Student: How does a nanobody grip a helical surface where positive side chains sit among greasy ones? The target is a DUF1476 domain-containing protein from Planctomycetota.

Target: MSESGFERREEGFEAKFQAEGDQKFRLEMRRDKLFAQWVSGQLELSGEDAEDYAKTVIRADLQEPGDQDVIAKVQADLAAKGIEISAAELQEELDLCAEDAAAENG

Starting nanobody: QVKLQESGGGLVQPGGSLRLSCASSVPITSIDIMGWYRQAPGKQRELVAGIFVVGKTNYADSVKGRFTISRDDAKNTVFLQMNSLTTEDTAVYYCNAYLVGIRGTTDYWGQGTQVTVSS

Modelled complex:
Amino acid sequence: MSESGFERREEGFEAKFQAEGDQKFRLEMRRDKLFAQWVSGQLELSGEDAEDYAKTVIRADLQEPGDQDVIAKVQADLAAKGIEISAAELQEELDLCAEDAAAENG
Amino acid sequence: QVKLQESGGGLVQPGGSLRLSCASSVPITSIDIMGWYRQAPGKQRELVAGIFVVGKTNYADSVKGRFTISRDDAKNTVFLQMNSLTTEDTAVYYCNAYLVGIRGTTDYWGQGTQVTVSS
Repeated sequence: MSESGFERREEGFEAKFQAEGDQKFRLEMRRDKLFAQWVSGQLELSGEDAEDYAKTVIRADLQEPGDQDVIAKVQADLAAKGIEISAAELQEELDLCAEDAAAENG
Repeated sequence: QVKLQESGGGLVQPGGSLRLSCASSVPITSIDIMGWYRQAPGKQRELVAGIFVVGKTNYADSVKGRFTISRDDAKNTVFLQMNSLTTEDTAVYYCNAYLVGIRGTTDYWGQGTQVTVSS
């Protein structure tokens, strides 16, 4: 058993702590983009239109703490296209996106 | 491919100010997160500040209230305004671009710019 594990743990503690805080910021971006990509599919958007839409979703998520503003925005966008998805179902999808973001980033 | 070029580093006295710039070879509106990291001798690289394409920011606790990250989309440039500098801020500062794509995530790094805070 090598002693490099101990030294790596000490050097990695500060880097891991910084990476975990940094990673939370990055995971928020990944979650929001994954969710926006899923919604874009429901809205039949692609290419640049889907990218532009994603920014509107990310921007809505930043306006207030919590997910209610982003869920309300997405629900309205879907409803405008005749797609009825409840707030509870949208929250479930957002939670799945958070899980997927963590799995891919981790 | 994203190329990043930092500038604005140098020698400054404690309590002084410095402004770093990071120019991008592509529109920064196409980059999901721009960030500043730093590495002091004998230490690991650490986050200093990050900014989303839509403006949300994140700061290391050690720099909150003293440093400000900002962006100028027209110039494809991200800035780090550093105020109230101390010798503990001495490091090489690196610009980072983080992209979230369909095939995963990618980091691009600049070459770094030295900041030295010395009396």

Tutor: It has to offer the charges polar partners while covering the nonpolar patches. The structures and outcomes here are a model's predictions, not measurements. Numbering runs sequentially along each chain, with no antibody scheme.

In the starting design, binder D32 and D107 form salt bridges with target K33 and R26. Binder I33 and F52 cover target F25 and M29, while framework Y37 hydrogen-bonds to target D22 and R26. This is our working design.

Student: Is binding preserved in the R103->Y mutant?

Tutor: No, it's predicted to fall. Neither side chain at this CDR3 position holds a steady contact. Binder L47, F52 and V54 each lose one, for no evident reason.

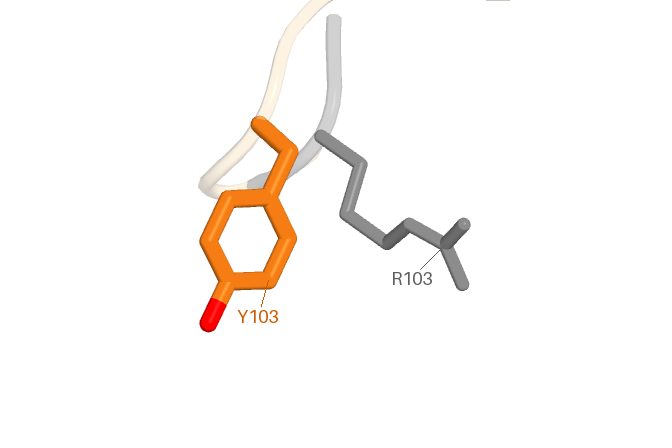
R103->Y, with no target residue near enough to draw; close-ups show old side chains gray, new ones orange and target residues blue. Here and below, any dashes link polar atoms that lie close in one sampled model; only those that persist from model to model count as bonds in the text.

Student: Were the binder to carry T105->D + D107->S, how would it fare?

Tutor: Likely far worse, with no reliable pose predicted. In CDR3, T105 rests against target R30 and D107 pairs with target R26. Serine cannot keep that salt bridge, and an acid at 105 apparently doesn't compensate.

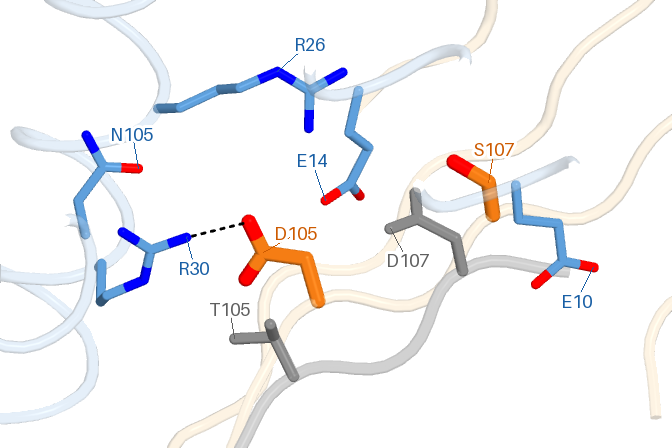
T105->D + D107->S near target R26, R30 and N105.

Student: Say whether D32->W + V53->F + N58->V raises binding.

Tutor: It doesn't; predicted binding drops sharply, and the pose is uncertain. Tryptophan removes CDR1's charge partner for target K33. In CDR2, V53 only grazes the target and N58 lies against target F25, so any of the edits could contribute.

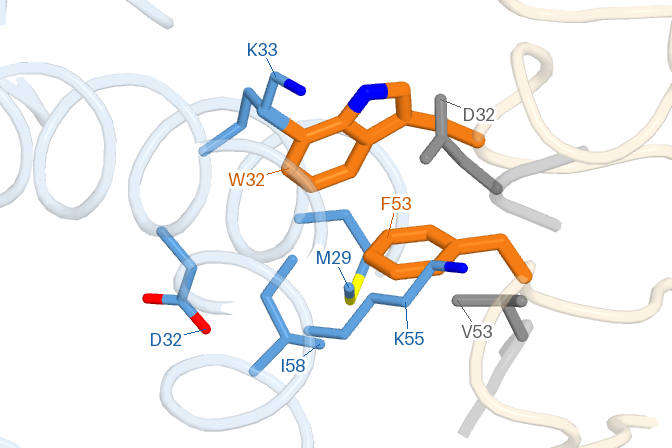
D32->W + V53->F near target M29, K33 and K55.

Student: Does V54->W + Y98->Q make a better binder?

Tutor: No, a much worse one in the model, which cannot place it confidently. V54 nestles against target I58, R59 and L62, where tryptophan may be too large. Glutamine removes the CDR3 ring lying against target R26.

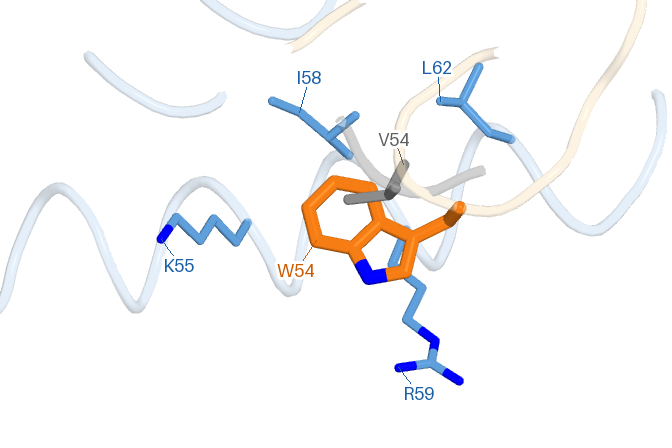
V54->W beside target I58, R59 and L62.

Student: Is it true that G50->A + Y98->P + D107->L would leave binding unaffected?

Tutor: No, it's expected to drop steeply, with no trustworthy pose. G50 only brushes target F25. Target R26 loses both its neighbouring ring and its acid, and proline may also distort the binder's backbone.

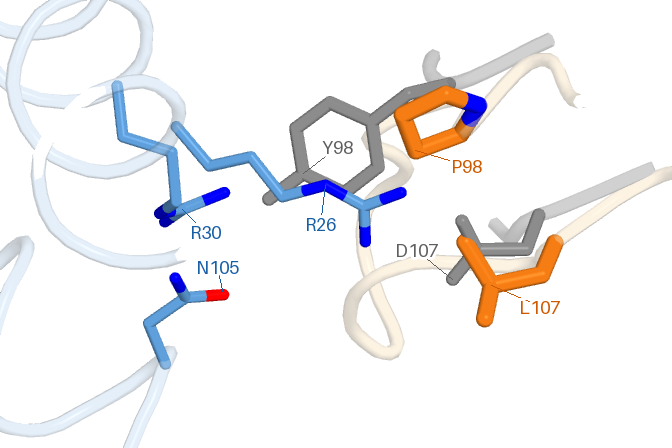
Y98->P + D107->L, laid onto the earlier pose, near target R26 and R30.

Student: Suppose someone swapped in I51->Y + T57->Y. Would that be an upgrade?

Tutor: No, a large predicted downgrade. Both original CDR2 residues skim target F25, whereas neither tyrosine keeps a steady contact, and the binder docks differently. The added bulk may disturb the loop.

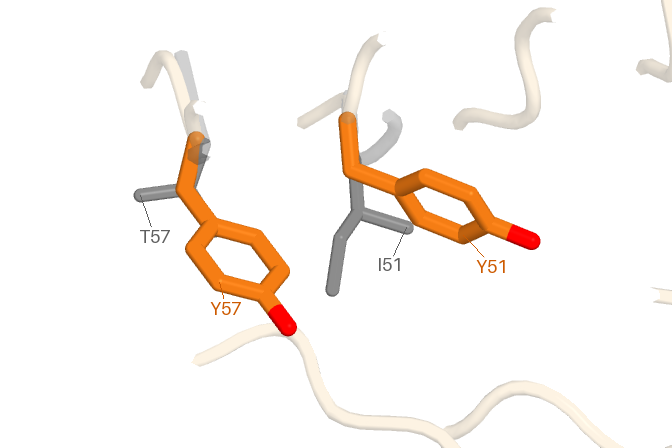
I51->Y + T57->Y, with the old binder laid onto the new pose and no target residue near enough to draw.

Student: Does binding survive Y98->V + V100->M?

Tutor: It's greatly reduced in the prediction. Methionine keeps V100's contacts with target R30 and K33 and also reaches R26 and M29, but valine at 98 scarcely meets R26. The extra reach may not make up for the missing ring.

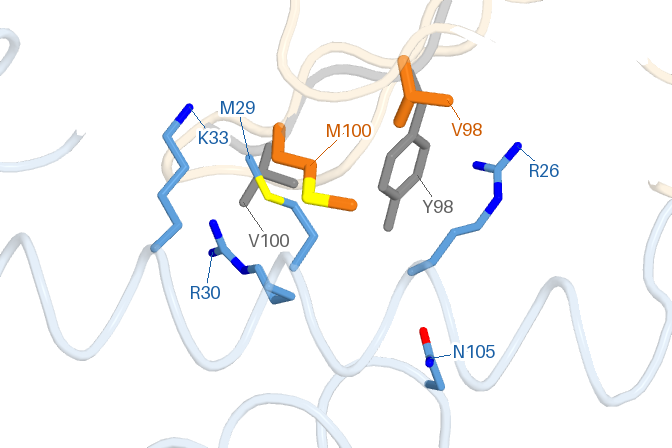
Y98->V + V100->M near target R26, M29, R30 and K33.

Student: How would T29->V fare against the working design?

Tutor: Likely worse. This CDR1 residue hydrogen-bonds to target K55 through its backbone, and valine keeps that bond. Binder E46 loses its packing against target Q18, but the contacts offer no clear cause.

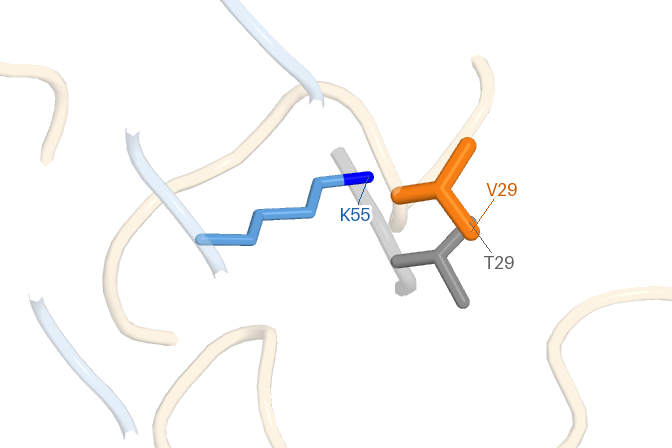
T29->V beside target K55.

Student: Tell me whether F52->V + G104->A raises binding.

Tutor: It doesn't; it lowers predicted binding. Valine keeps target F25 and M29 but no longer reaches E28 or L62. Position 104 has no steady contact either way, yet losing glycine could restrict CDR3, so the cause stays open.

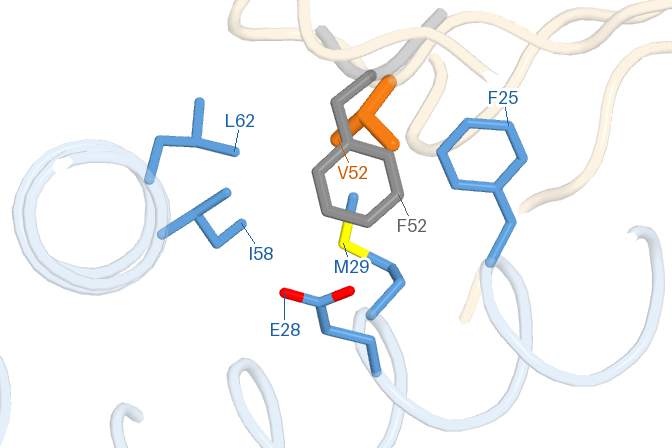
F52->V among target F25, E28, M29 and L62.

Student: Does G50->F + N58->M improve the binder?

Tutor: No, it's modelled as worse. Both new side chains lean on target F25, but the pose shifts. Binder K56 gains a hydrogen bond to target L62's backbone, while binder T29 loses its bond to target K55. The bulk may push the binder out of position.

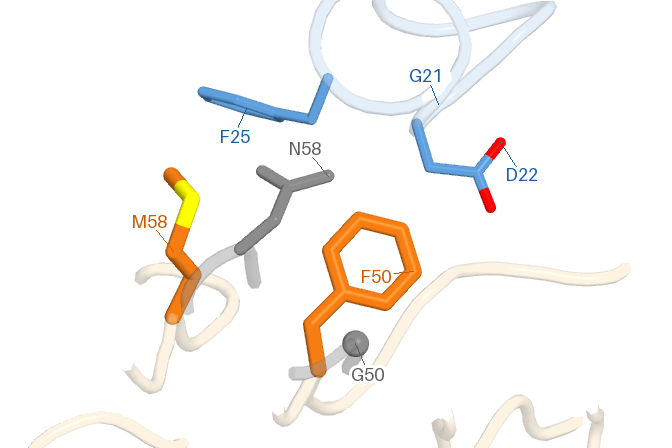
G50->F + N58->M near target G21, D22 and F25.

Student: Would Y98->W + G104->Q + T105->Q leave binding unaffected?

Tutor: No, predicted binding would drop a long way. Tryptophan keeps target R26 and adds M29, and position 104 still has no steady partner. Glutamine at 105 only grazes target R30, where threonine sat snugly, which may be part of the cost.

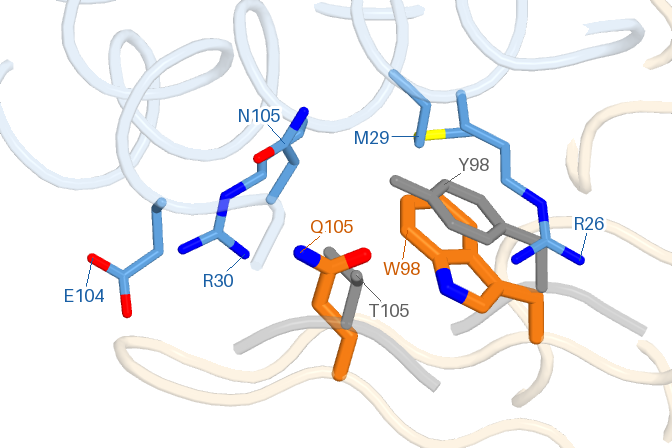
Y98->W + T105->Q near target R26, M29 and R30.

Student: Would swapping in V54->I + T57->P + V100->I be an upgrade?

Tutor: No, a major predicted downgrade, without a dependable pose. The valines meet target I58, R59 and L62 on one side and R30 and K33 on the other. Isoleucine might crowd either spot, or proline might bend CDR2.

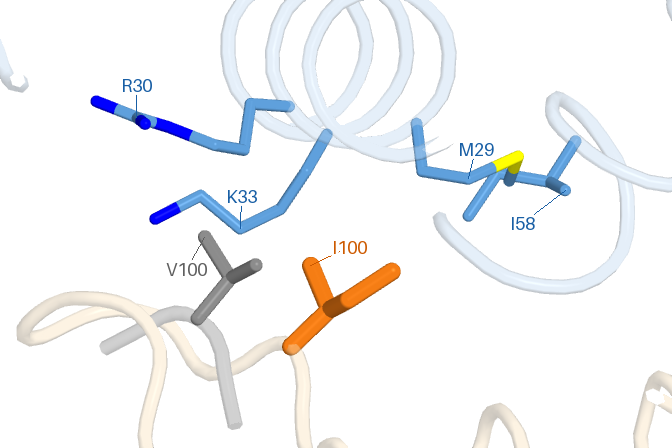
V100->I near target M29, R30 and K33.

Student: Is binding preserved with D32->G + Y98->I?

Tutor: No, it's predicted to fall heavily, and no pose is convincing. The pair removes the acid facing target K33 and the ring against target R26, plausibly loosening the hold on both.

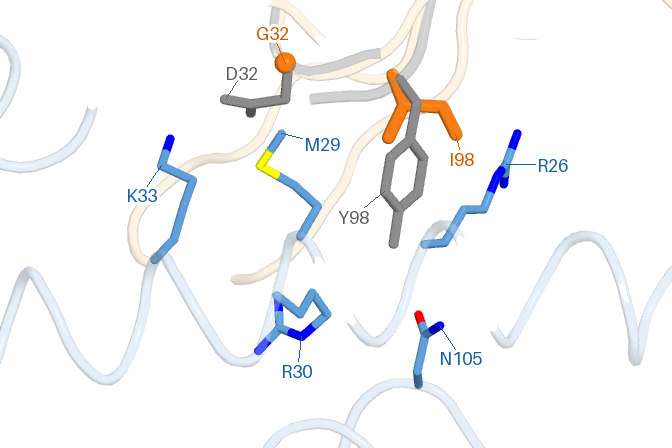
D32->G + Y98->I, laid onto the earlier pose, near target R26, M29 and K33.

Student: Were the binder to carry T29->S + I33->V + N58->S, how would it do?

Tutor: Likely far worse, with its placement unresolved. Every side chain shrinks. I33 spans target F25, R26 and M29, and N58 also meets F25, so that patch may be left poorly covered.

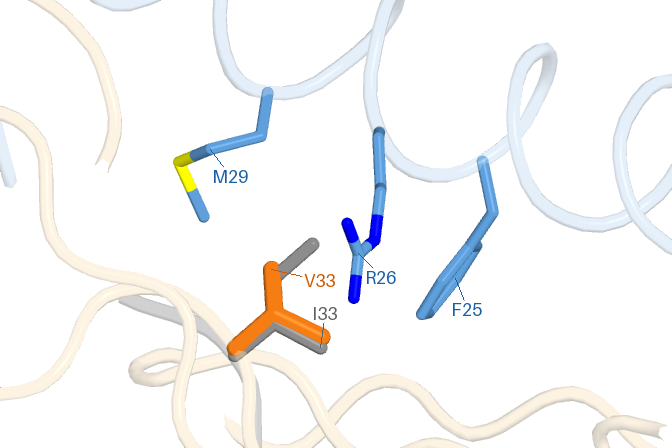
I33->V, laid onto the earlier pose, beside target F25, R26 and M29.

Student: Say whether F52->D + G101->D raises binding.

Tutor: It does in the prediction, and this becomes the working design. Aspartate at 52 keeps only target F25 and M29, just as valine did. D101 has no steady contact, though binder Y98 now reaches target R30. Added negative charge may suit this basic site, but neither edit is tested alone.

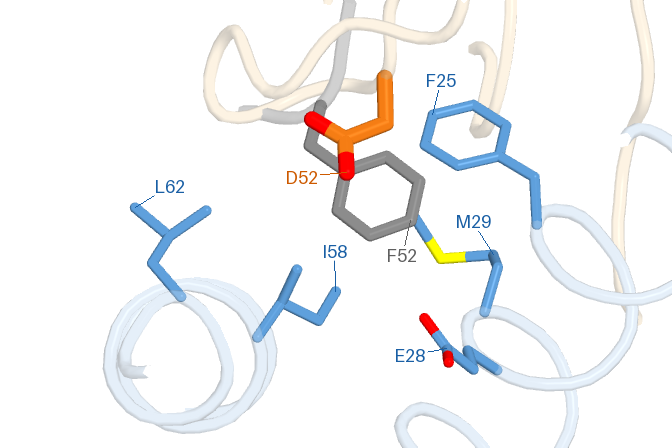
F52->D among target F25, E28, M29 and L62.

Student: Does D32->Y + D52->L + G104->Q make that a better binder?

Tutor: No, a far worse one by prediction, with no settled pose. Position 104 had no steady contact to lose, but two acids disappear, including target K33's partner. That fits a preference for negative charge without proving it.

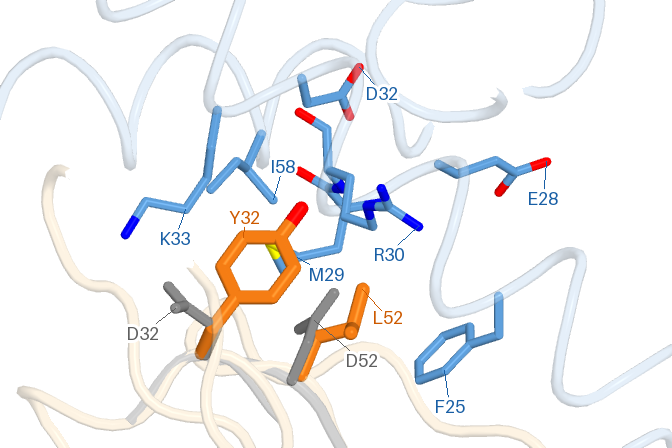
D32->Y + D52->L, laid onto the earlier pose, near target F25, M29 and K33.

Student: Is it true that D32->W + Y98->F + G104->K would leave binding unchanged?

Tutor: No, it's computed to drop sharply. Tryptophan keeps target M29 and K33 and adds E51, A54 and I58, but forfeits the salt bridge. Phenylalanine keeps target R26 and loses R30, while lysine brings a like charge near R30. The electrostatic cost may outweigh the wider contact.

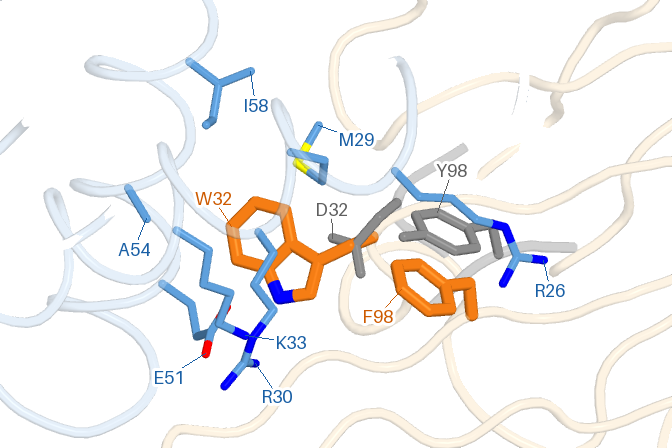
D32->W + Y98->F near target R26, M29, K33 and I58.

Student: Suppose someone swapped in R103->M. An upgrade?

Tutor: Yes, a predicted upgrade, and it's carried forward. Position 103 still has no steady contact. Binder K56 trades its contacts with target F25, E28 and L62, salt bridge included, for hydrogen bonds to the backbone of I58 and D61. Tyrosine also removed the charge and fared worse, albeit in the starting design, so charge alone is a poor explanation.

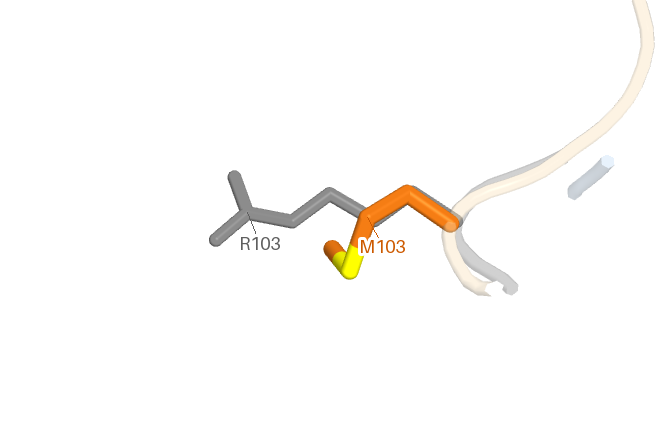
R103->M, with the old binder laid onto the new pose and no target residue near enough to draw.

Student: Is binding preserved with Y98->F + V100->A + I102->R?

Tutor: Preserved and improved, the model predicts, so these edits stay. F98 keeps target R26 but loses R30. A100 gives up packing against target K33 while keeping its backbone bond there. Where I102 only brushed target Q37, R102 lies against L34, and both it and binder D101 form backbone hydrogen bonds to target R30. The smaller alanine may let the loop settle closer, though the edits can't be separated.

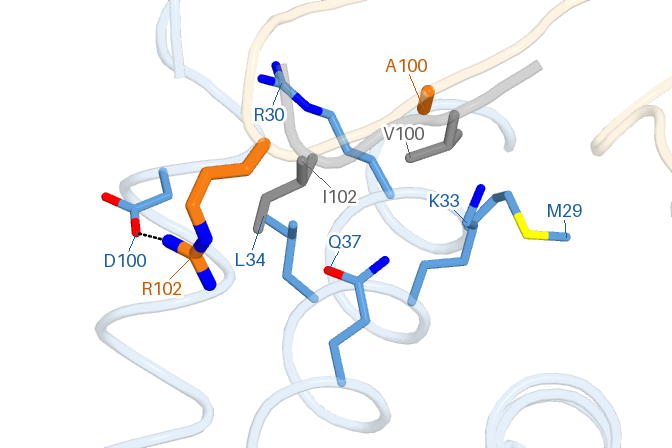
V100->A + I102->R near target R30, K33, L34 and Q37.

Student: Which design is best overall?

Tutor: That one. It carries F52->D + Y98->F + V100->A + G101->D + I102->R + R103->M and is predicted to bind far better than the start, with a confidently modelled interface.

Final nanobody: QVKLQESGGGLVQPGGSLRLSCASSVPITSIDIMGWYRQAPGKQRELVAGIDVVGKTNYADSVKGRFTISRDDAKNTVFLQMNSLTTEDTAVYYCNAFLADRMGTTDYWGQGTQVTVSS

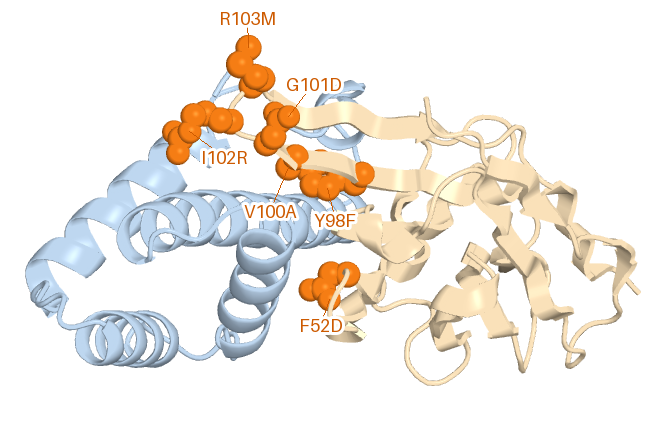
The final complex, target pale blue and binder pale orange, with side chains that differ from the start as orange spheres.

Student: So what does this target want from a binder?

Tutor: The predictions favor acids at binder 32 and 107, facing target K33 and R26, with binder Y37 and N96 also hydrogen-bonding to R26. They favor a tyrosine or phenylalanine at 98 against that arginine, isoleucine at 33 over target F25 and M29, and a compact valine at 54 beside target I58 and R59.

Along target R30, they favor threonine at binder 105 and a loop that offers backbone hydrogen bonds, here with alanine at 100 and arginine at 102. Aspartates at 52 and 101 help as a pair, and methionine suits 103 for unclear reasons.

They disfavor removing the acids at 32 or 107, losing the ring at 98, and loading CDR2 with bulky aromatics, although all of that evidence comes from combined edits. Touching more of the target does not in itself improve predicted binding.